# Shaping a nanobody against a DUF2750 protein

The target was a DUF2750 domain-containing protein, possibly a single domain of a larger chain. Its binding site combined an acidic helix face, strands bearing hydrophobic side chains, and several polar loops.

Target sequence: MKINIQEIENVSKLNPFDRYNYFIKKLADFEIFYTLKNENDNYVISELENHQLFPIWNFKEFAELCLIDEWKNYKITELSLDDFQDEIIDLISNENYLLNVFPVGLKTGFVVDLEEFIHDLKEELDKY

Starting nanobody (VHH): QVQLVESGGGLVQAGGSLRLSCAASGFTFIVWRMEWYRQAPGKEREGVASISAGGHGTRYADSVKGRFTISRDNAKNTVYLQMNSLKPEDTAVYYCNVLDNTLDGYLYEYWGQGTQVTVSA

Structure prediction before any mutation:
């Protein structure tokens, strides 16, 4: 699945909530998203003081923009909506992670609870 | 700039109730999750309750489940903590908290000044 350079630039300039809305629409449409794994094949989790954040993107090209500094050697990992339901929901629930939706470079995406994310995704899926 | 202002604390006897409020400004309240924390004297600050932006998810510390209820009023930019069946071990300063990145795109954790809750035996 490919996205052109102009769309990358335009979407990357959106504020976090608008990128989140873009993400939800693209995930509902294409049913594929991306995250990161380290060299030990573990999901990459970033931390802020009292919270642990699970990063996700809707296209590989956006995740590539974040492979800098300490993230530069992480592996971009494609997941389906089936993978989300079968594995990722339980992982996030059990570890009490928040979702970091669509970070760009060193900047954070939209931070959202799993329950709200599922609600928003379900609403978007119901439009079809 | 993000501002959080707690109120509703006070002195109450064990078994009593209090309702805390947190008035929020300086960010788009309706799109962000909100949390309550507390800190008892000599102890580390601990999470008490959280509520998602749309109210579809709530979570509670085991020590307060069934006694405390978090809610939000998006029209008033306010989050609440209804505390029932209060115990002396609930004595603490209560803080509301938000994660927000609208300032410069970096995620920050913002805290209010806190409101004291004291539960006497």
């Amino acid at each position: 699945m490919k996205i052109n350079i102009q769309e990358i630039e335009n979407v990357s300039k959106l504020n976090p909530f608008d990128r989140y809305n873009y993400f939800i629409k693209k995930l509902a449409d294409f049913e594929i998203f991306y995250t990161l794994k380290n060299e030990n094949d573990n999901y990459v989790i970033s931390e802020l003081e009292n919270h642990q954040l699970f990063p996700i993107w809707n296209f590989k090209e956006f995740a590539e923009l974040c492979l800098i500094d300490e993230w530069k050697n992480y592996k971009i990992t494609e997941l389906s909506l089936d993978d989300f339901q079968d594995e990722i929901i339980d992982l996030i629930s059990n570890e009490n992670y928040l979702l970091n939706v669509f970070p760009v470079g060193l900047k954070t995406g939209f931070v959202v609870d799993l329950e709200e994310f599922i609600h928003d995704l379900k609403e978007e899926l119901d439009k079809y | 700039q993000v501002q959080l202002v707690e109120s509703g604390g006070g002195l109450v006897q064990a078994g009593g109730s209090l309702r805390l409020s947190c008035a929020a400004s300086g960010f788009t309240f309706i799109v962000w999750r909100m949390e309550w924390y507390r800190q008892a004297p000599g102890k580390e600050r601990e999470g008490v309750a959280s509520i998602s932006a749309g109210g579809h998810g709530t979570r509670y510390a085991d020590s307060v489940k069934g006694r405390f209820t978090i809610s939000r009023d998006n029209a008033k930019n306010t989050v609440y903590l209804q505390m029932n069946s209060l115990k002396p071990e609930d004595t603490a300063v209560y803080y509301c908290n938000v994660l927000d990145n609208t300032l410069d795109g970096y995620l920050y954790e913002y805290w209010g000044q806190g409101t004291q809750v004291t539960v006497s035996a």

All structures and shifts in binding described here were computed by a model that scored predicted interfaces, and none was measured. Each round altered the incumbent, the best design so far. Numbering runs sequentially along each chain, and residues belong to the nanobody unless marked as the target's.

## CDR3 at the strands, CDR2 at the helix

Round 1 changed Asn101 to Leu, Gly105 to Ala and Tyr106 to Arg. Predicted affinity was far lower, and the model could not place the variant reliably. Asn101 had hydrogen-bonded to the backbone of target Thr108 and Gly109, Gly105 had bonded backbone to backbone with target Thr108, and Tyr106 had rested on target Leu106. A leucine side chain cannot form hydrogen bonds, which may have contributed.

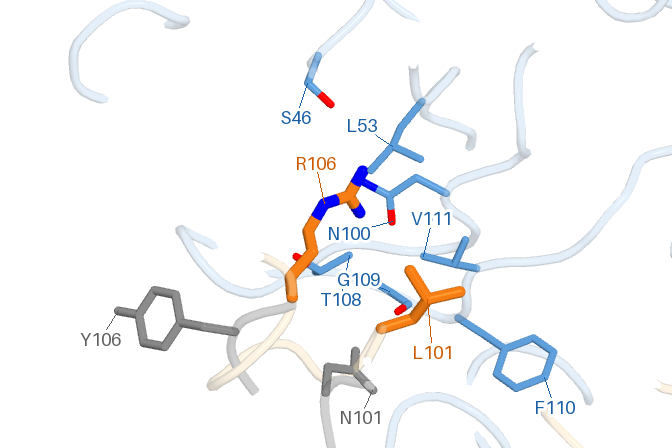
Asn101 to Leu and Tyr106 to Arg, overlaid on the incumbent's pose near target Thr108 through Val111, with old side chains gray, new ones orange and target residues blue. Throughout, dashed lines are the polar contacts of just the one model drawn; the text counts only contacts that most of the models share.

Round 2 combined Ser52 to Arg, Asn101 to Leu and Glu109 to Leu, and was predicted to weaken binding greatly. Ser52 had sat against target Asp113 and Glu116, hydrogen-bonding to the latter, while Glu109 had bonded to target Asn50. Arginine suited the nearby acids in charge but perhaps not in size, although no trustworthy pose was available to show this.

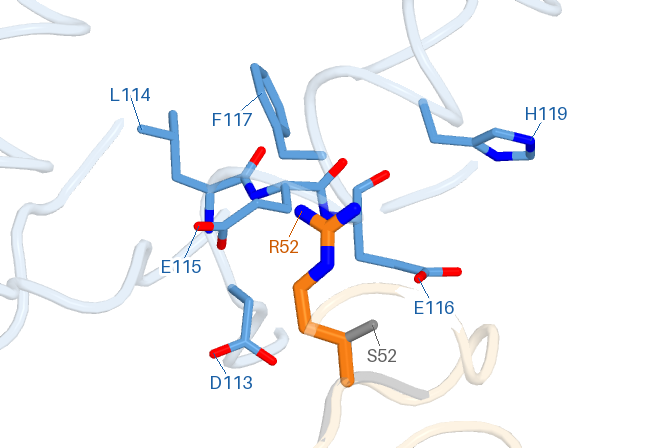
Ser52 to Arg, overlaid on the incumbent's pose beside target Asp113, Glu115 and Glu116.

In round 3, Gly54 to Phe, Leu99 to Ile and Asp104 to Tyr proved far inferior by the score. The Gly54 backbone had bonded to target Glu116, Leu99 had packed against target Leu48 and His51, and Asp104 had grazed target Lys107. Isoleucine branches closer to the backbone and might have spoiled leucine's fit, but the variant's placement was uncertain.

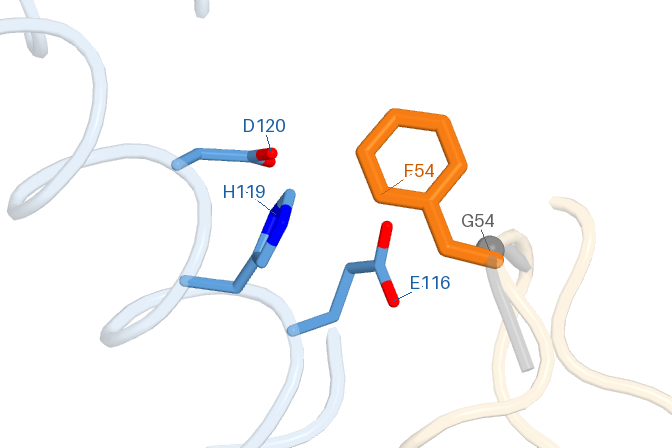
Gly54 to Phe, superimposed on the incumbent's pose near target Glu116, His119 and Asp120.

Round 4 introduced Ser52 to Gln, Gly55 to Lys, Leu99 to Pro and Asp104 to Asn. Predicted affinity fell sharply, with no dependable pose. Gly55 and Asp104 had made only marginal contact, so disruption of the Ser52 hydrogen bond or the Leu99 packing seemed a likelier cause.

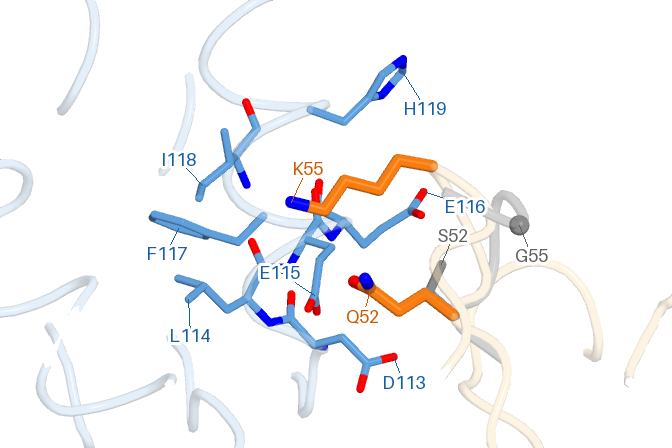
Ser52 to Gln and Gly55 to Lys, overlaid on the incumbent's pose along target Asp113 through His119.

Round 5 tried Asn97 to Gln, Asn101 to Ile, Gly105 to Asn and Glu109 to Lys. These changes were predicted to weaken binding severely, and the binding mode was unresolved. Asn97 had only brushed target His51. Lysine could have relieved the repulsion between Glu109 and target Glu49, but disturbing the bonds from Asn101 and Gly105 to the target backbone may have outweighed any benefit.

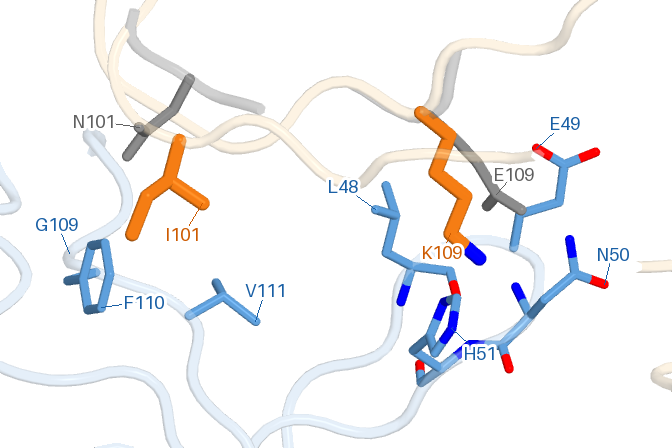
Asn101 to Ile and Glu109 to Lys, overlaid on the incumbent's pose near target Glu49, Asn50, Phe110 and Val111.

With Ala53 to Val, Gly54 to Ala and Leu107 to Tyr, round 6 was much inferior by the score. Ala53 and Gly54 had bordered target Glu116, and Leu107 had nestled against target Leu48, Thr108 and Val111. That largely hydrophobic patch may prefer leucine to an aromatic ring, though the new contacts could not be established. The starting design remained the incumbent.

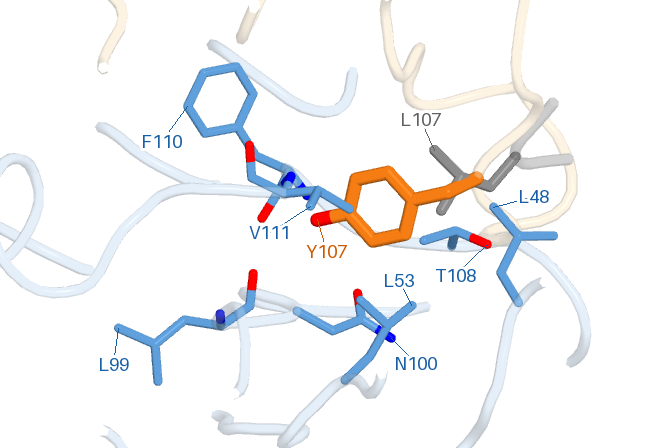
Leu107 to Tyr, superimposed on the incumbent's pose near target Leu48, Thr108 and Val111.

## The acidic patches and the strands between them

Round 7 changed Gly54 to Arg, Leu103 to Asp and Glu109 to Gln. The set was predicted to strengthen binding, and the variant became the incumbent. Arg54 kept the backbone bond to target Glu116 and added salt bridges to target Glu116 and Asp120, while Gly55 and His56 gained backbone bonds to that same glutamate. Gln109 still bonded to target Asn50 but no longer held a negative charge beside target Glu49. Asp103 merely grazed target Asn15 and Pro16.

Better charge matching plausibly outweighed the loss of Trp32 packing against target Phe110 and Val111, though no change was tested alone.

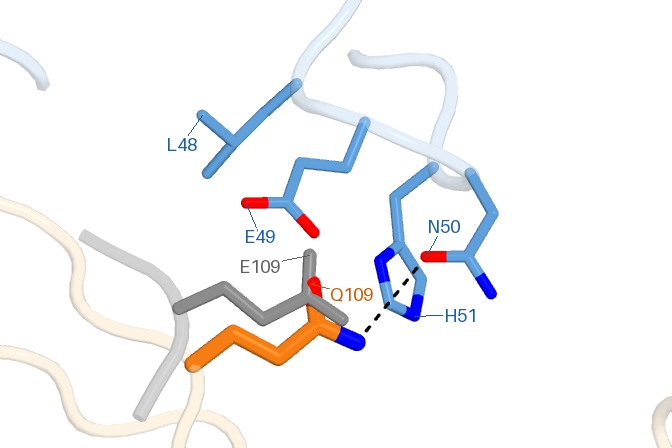
Glu109 to Gln beside target Leu48, Glu49, Asn50 and His51.

Round 8 brought Ser52 to Asn, Arg54 to Gly, Asn101 to Ala and Tyr106 to Trp. Predicted affinity was much lower, and no convincing pose emerged. In the new incumbent, Asn101 had packed against target Phe110 and Val111 and bonded to the latter's backbone. An alanine side chain could not supply that bond, nor glycine the Arg54 salt bridges, so two anchors were probably lost together.

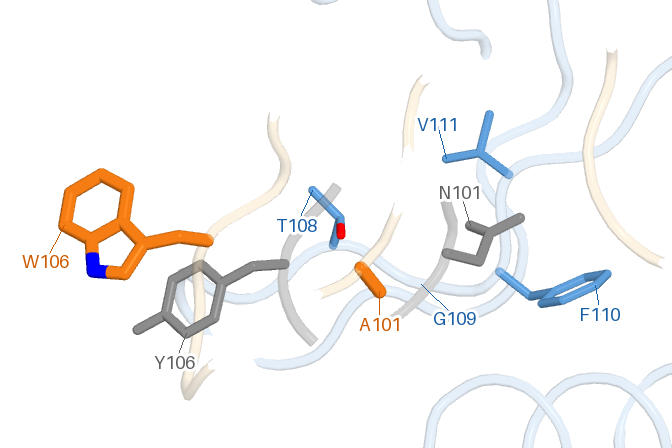
Asn101 to Ala and Tyr106 to Trp, overlaid on the incumbent's pose near target Thr108 through Val111.

Ser52 to Arg, Leu99 to Tyr, Asn101 to His and Tyr106 to Arg made up round 9, which was far inferior by the score. Leu99 and Tyr106 had touched the target only lightly in this incumbent, whereas Ser52 and Asn101 had both made hydrogen bonds. Larger side chains may have broken those bonds, but the pose was too uncertain to tell.

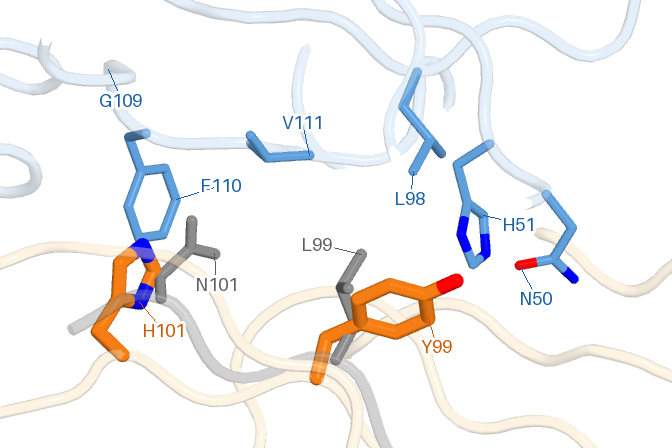
Asn101 to His and Leu99 to Tyr, superimposed on the incumbent's pose near target His51, Leu98 and Val111.

Round 10 changed Ser52 to Lys, Leu99 to Met and Asp104 to Trp. Binding was predicted to weaken greatly, again without a reliable placement. Ser52 had bonded to target Glu116, and the Asp104 backbone to target Lys107. Like arginine, lysine may have been too long for the space serine occupied, despite its complementary charge.

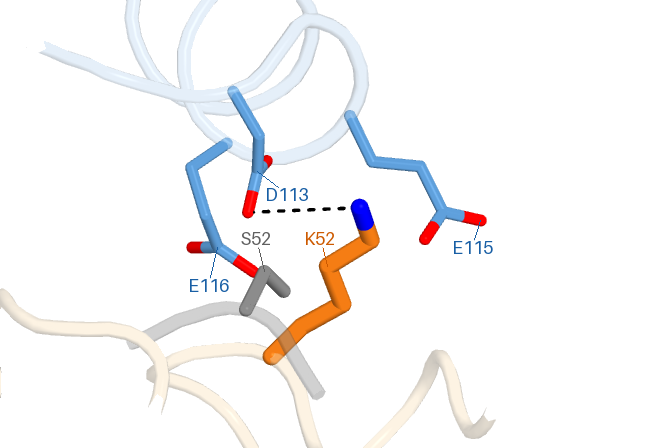
Ser52 to Lys beside target Asp113, Glu115 and Glu116.

## CDR1, CDR2 and the edges of the interface

Round 11 tested Phe29 to Asp, Ser52 to Asn and Leu107 to Phe, and predicted affinity was far lower. Asn52 still lay against target Glu116 but lost serine's hydrogen bond to it and the contact with target Asp113. Nearby, Arg33 and His56 lost some packing and Gly55 lost its backbone bond. Phe107 kept leucine's contacts and added target Thr108, while position 29 stayed clear of the target. The contacts suggested a looser grip on the helix, although replacing Phe29 could also have unsettled CDR1.

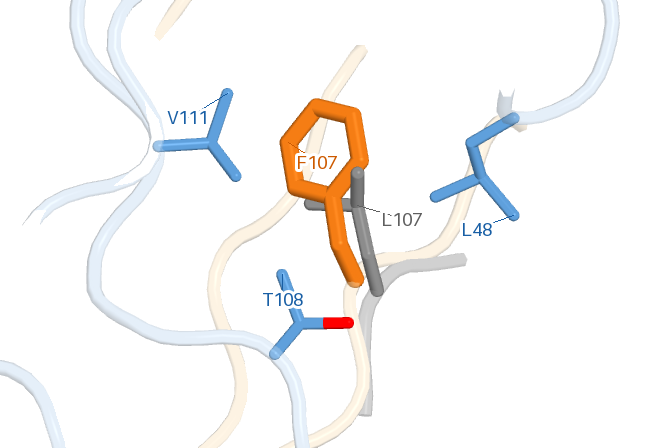
Leu107 to Phe among target Leu48, Thr108 and Val111.

Round 12 paired Ile30 to Pro with Ser50 to Ala. The variant was superior by the score, and both changes were carried forward. Neither position touched the target consistently, before or after. Elsewhere, Gln109 gained a hydrogen bond to target Glu49 and His56 lost one to target Glu116, an exchange that did not clearly explain the result.

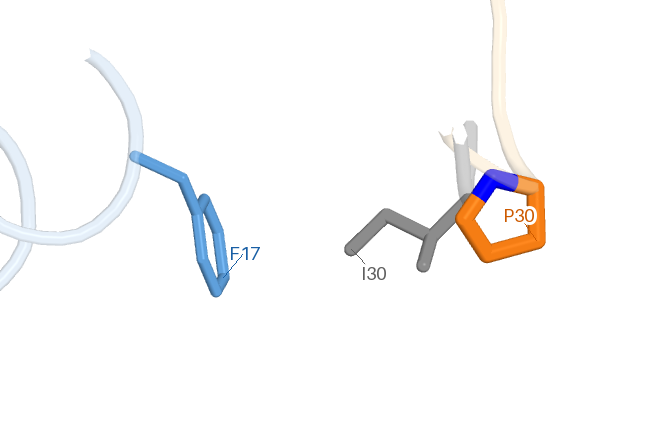
Ile30 to Pro, shown with target Phe17.

In round 13, Phe29 to Asp, Ser52 to Asn, Asn101 to Phe and Asp103 to Pro were predicted to weaken binding sharply. The variant could not be positioned with confidence. Phe29 and Asp103 had offered little or no contact, so suspicion fell on the hydrogen bonds from Ser52 to target Glu116 and from Asn101 to target Val111.

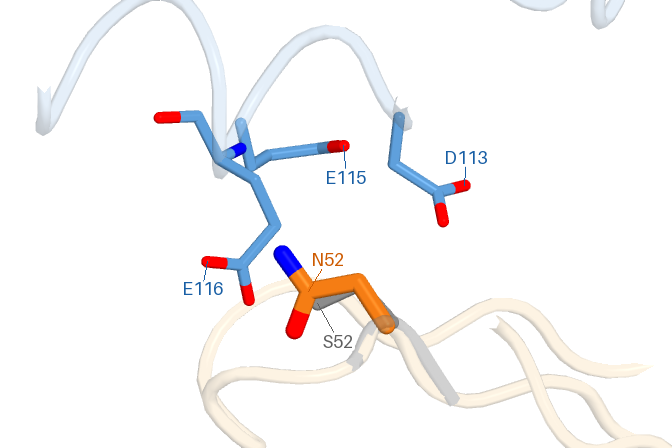
Ser52 to Asn, overlaid on the incumbent's pose near target Asp113, Glu115 and Glu116.

Round 14 combined Ala53 to Pro, Asp100 to Glu, Tyr106 to Arg and Tyr108 to Leu. Predicted affinity was higher, making this variant the incumbent. Pro53 packed against target Glu116, which alanine had only brushed, and may have stiffened CDR2. Arg106 gave up tyrosine's contact with target Lys107, and positions 100 and 108 stayed off the interface. Leu107 and Gln109 now leaned on target Glu49, with the Gln109 hydrogen bond moving to its backbone, while Tyr37 and Asp104 each lost a bond. The gain could not be assigned to any one change.

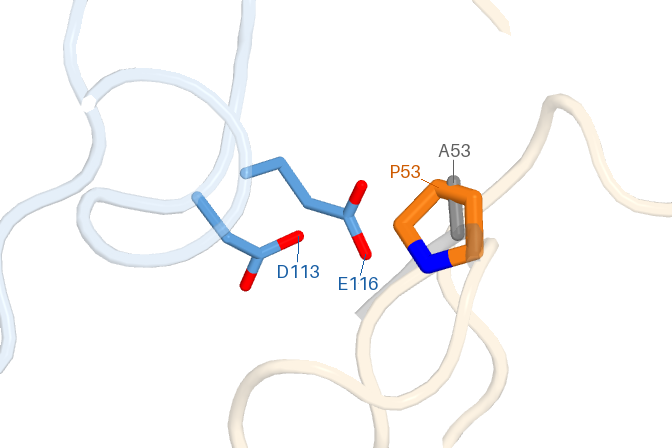
Ala53 to Pro beside target Asp113 and Glu116.

Round 15 changed Ser52 to Asn, Leu99 to Phe and Asp103 to Gln, and was far inferior by the score. Asn52 retained serine's contacts, Phe99 added target Leu98 to its packing on target His51, and Gln103 remained peripheral, so the changed side chains offered no direct explanation. Although Arg54 gained contacts with target His119, Gly55 and His56 lost their backbone bonds to target Glu116, suggesting that CDR2 had shifted unfavorably.

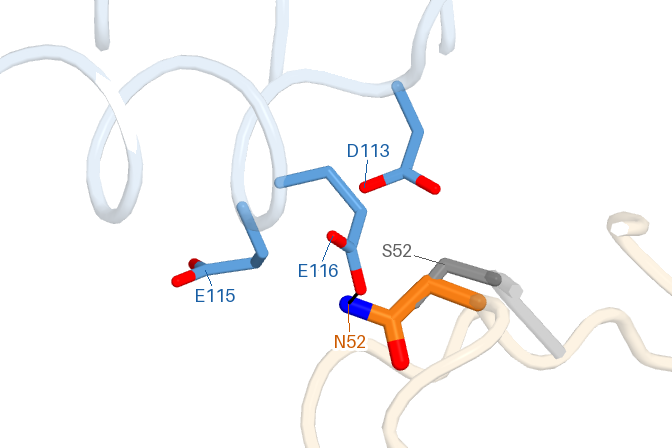
Ser52 to Asn, shown with target Asp113, Glu115 and Glu116.

## The interface as a whole

The best design came from round 14 and carried the changes of rounds 7, 12 and 14. Its interface was confidently modelled, and its predicted affinity was far higher than that of the starting nanobody.

Final sequence: QVQLVESGGGLVQAGGSLRLSCAASGFTFPVWRMEWYRQAPGKEREGVAAISPRGHGTRYADSVKGRFTISRDNAKNTVYLQMNSLKPEDTAVYYCNVLENTDDGRLLQYWGQGTQVTVSA

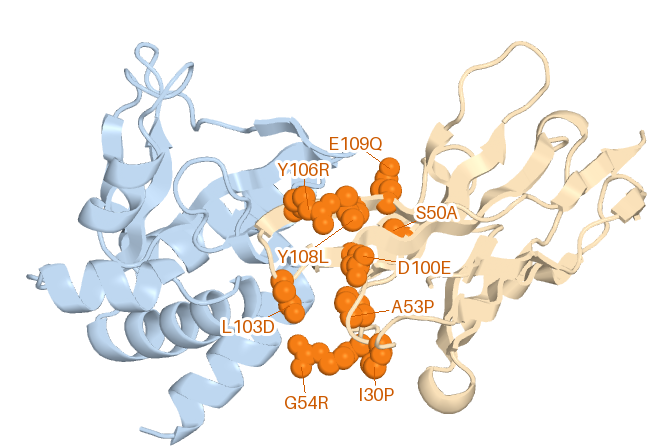
The final complex, with the target pale blue, the nanobody pale orange and side chains that differ from the start as orange spheres.

The predictions favored positive charge in and beside the acidic helix: Arg33 at target Asp113, Arg59 at target Glu115, and Arg54 at target Glu116 and Asp120. They also favored a CDR2 fitted closely around target Glu116, with a small hydrogen-bonding Ser52, packing from Pro53, and backbone bonds from positions 54 to 56.

Across the strands and loops, the preferred design used Asn101 and Gly105 to bond to the target backbone, and Glu35 to bond to target His51. Aliphatic Leu99 covered that histidine, Leu107 covered target Leu48 and Val111, and neutral, polar Gln109 faced target Glu49.

The predictions argued against enlarging Ser52, replacing Asn101 or Leu99, or placing an aromatic ring at position 107, and suggested avoiding an acid at position 109. Because every round bundled several changes, these preferences remained inferences from the overall pattern.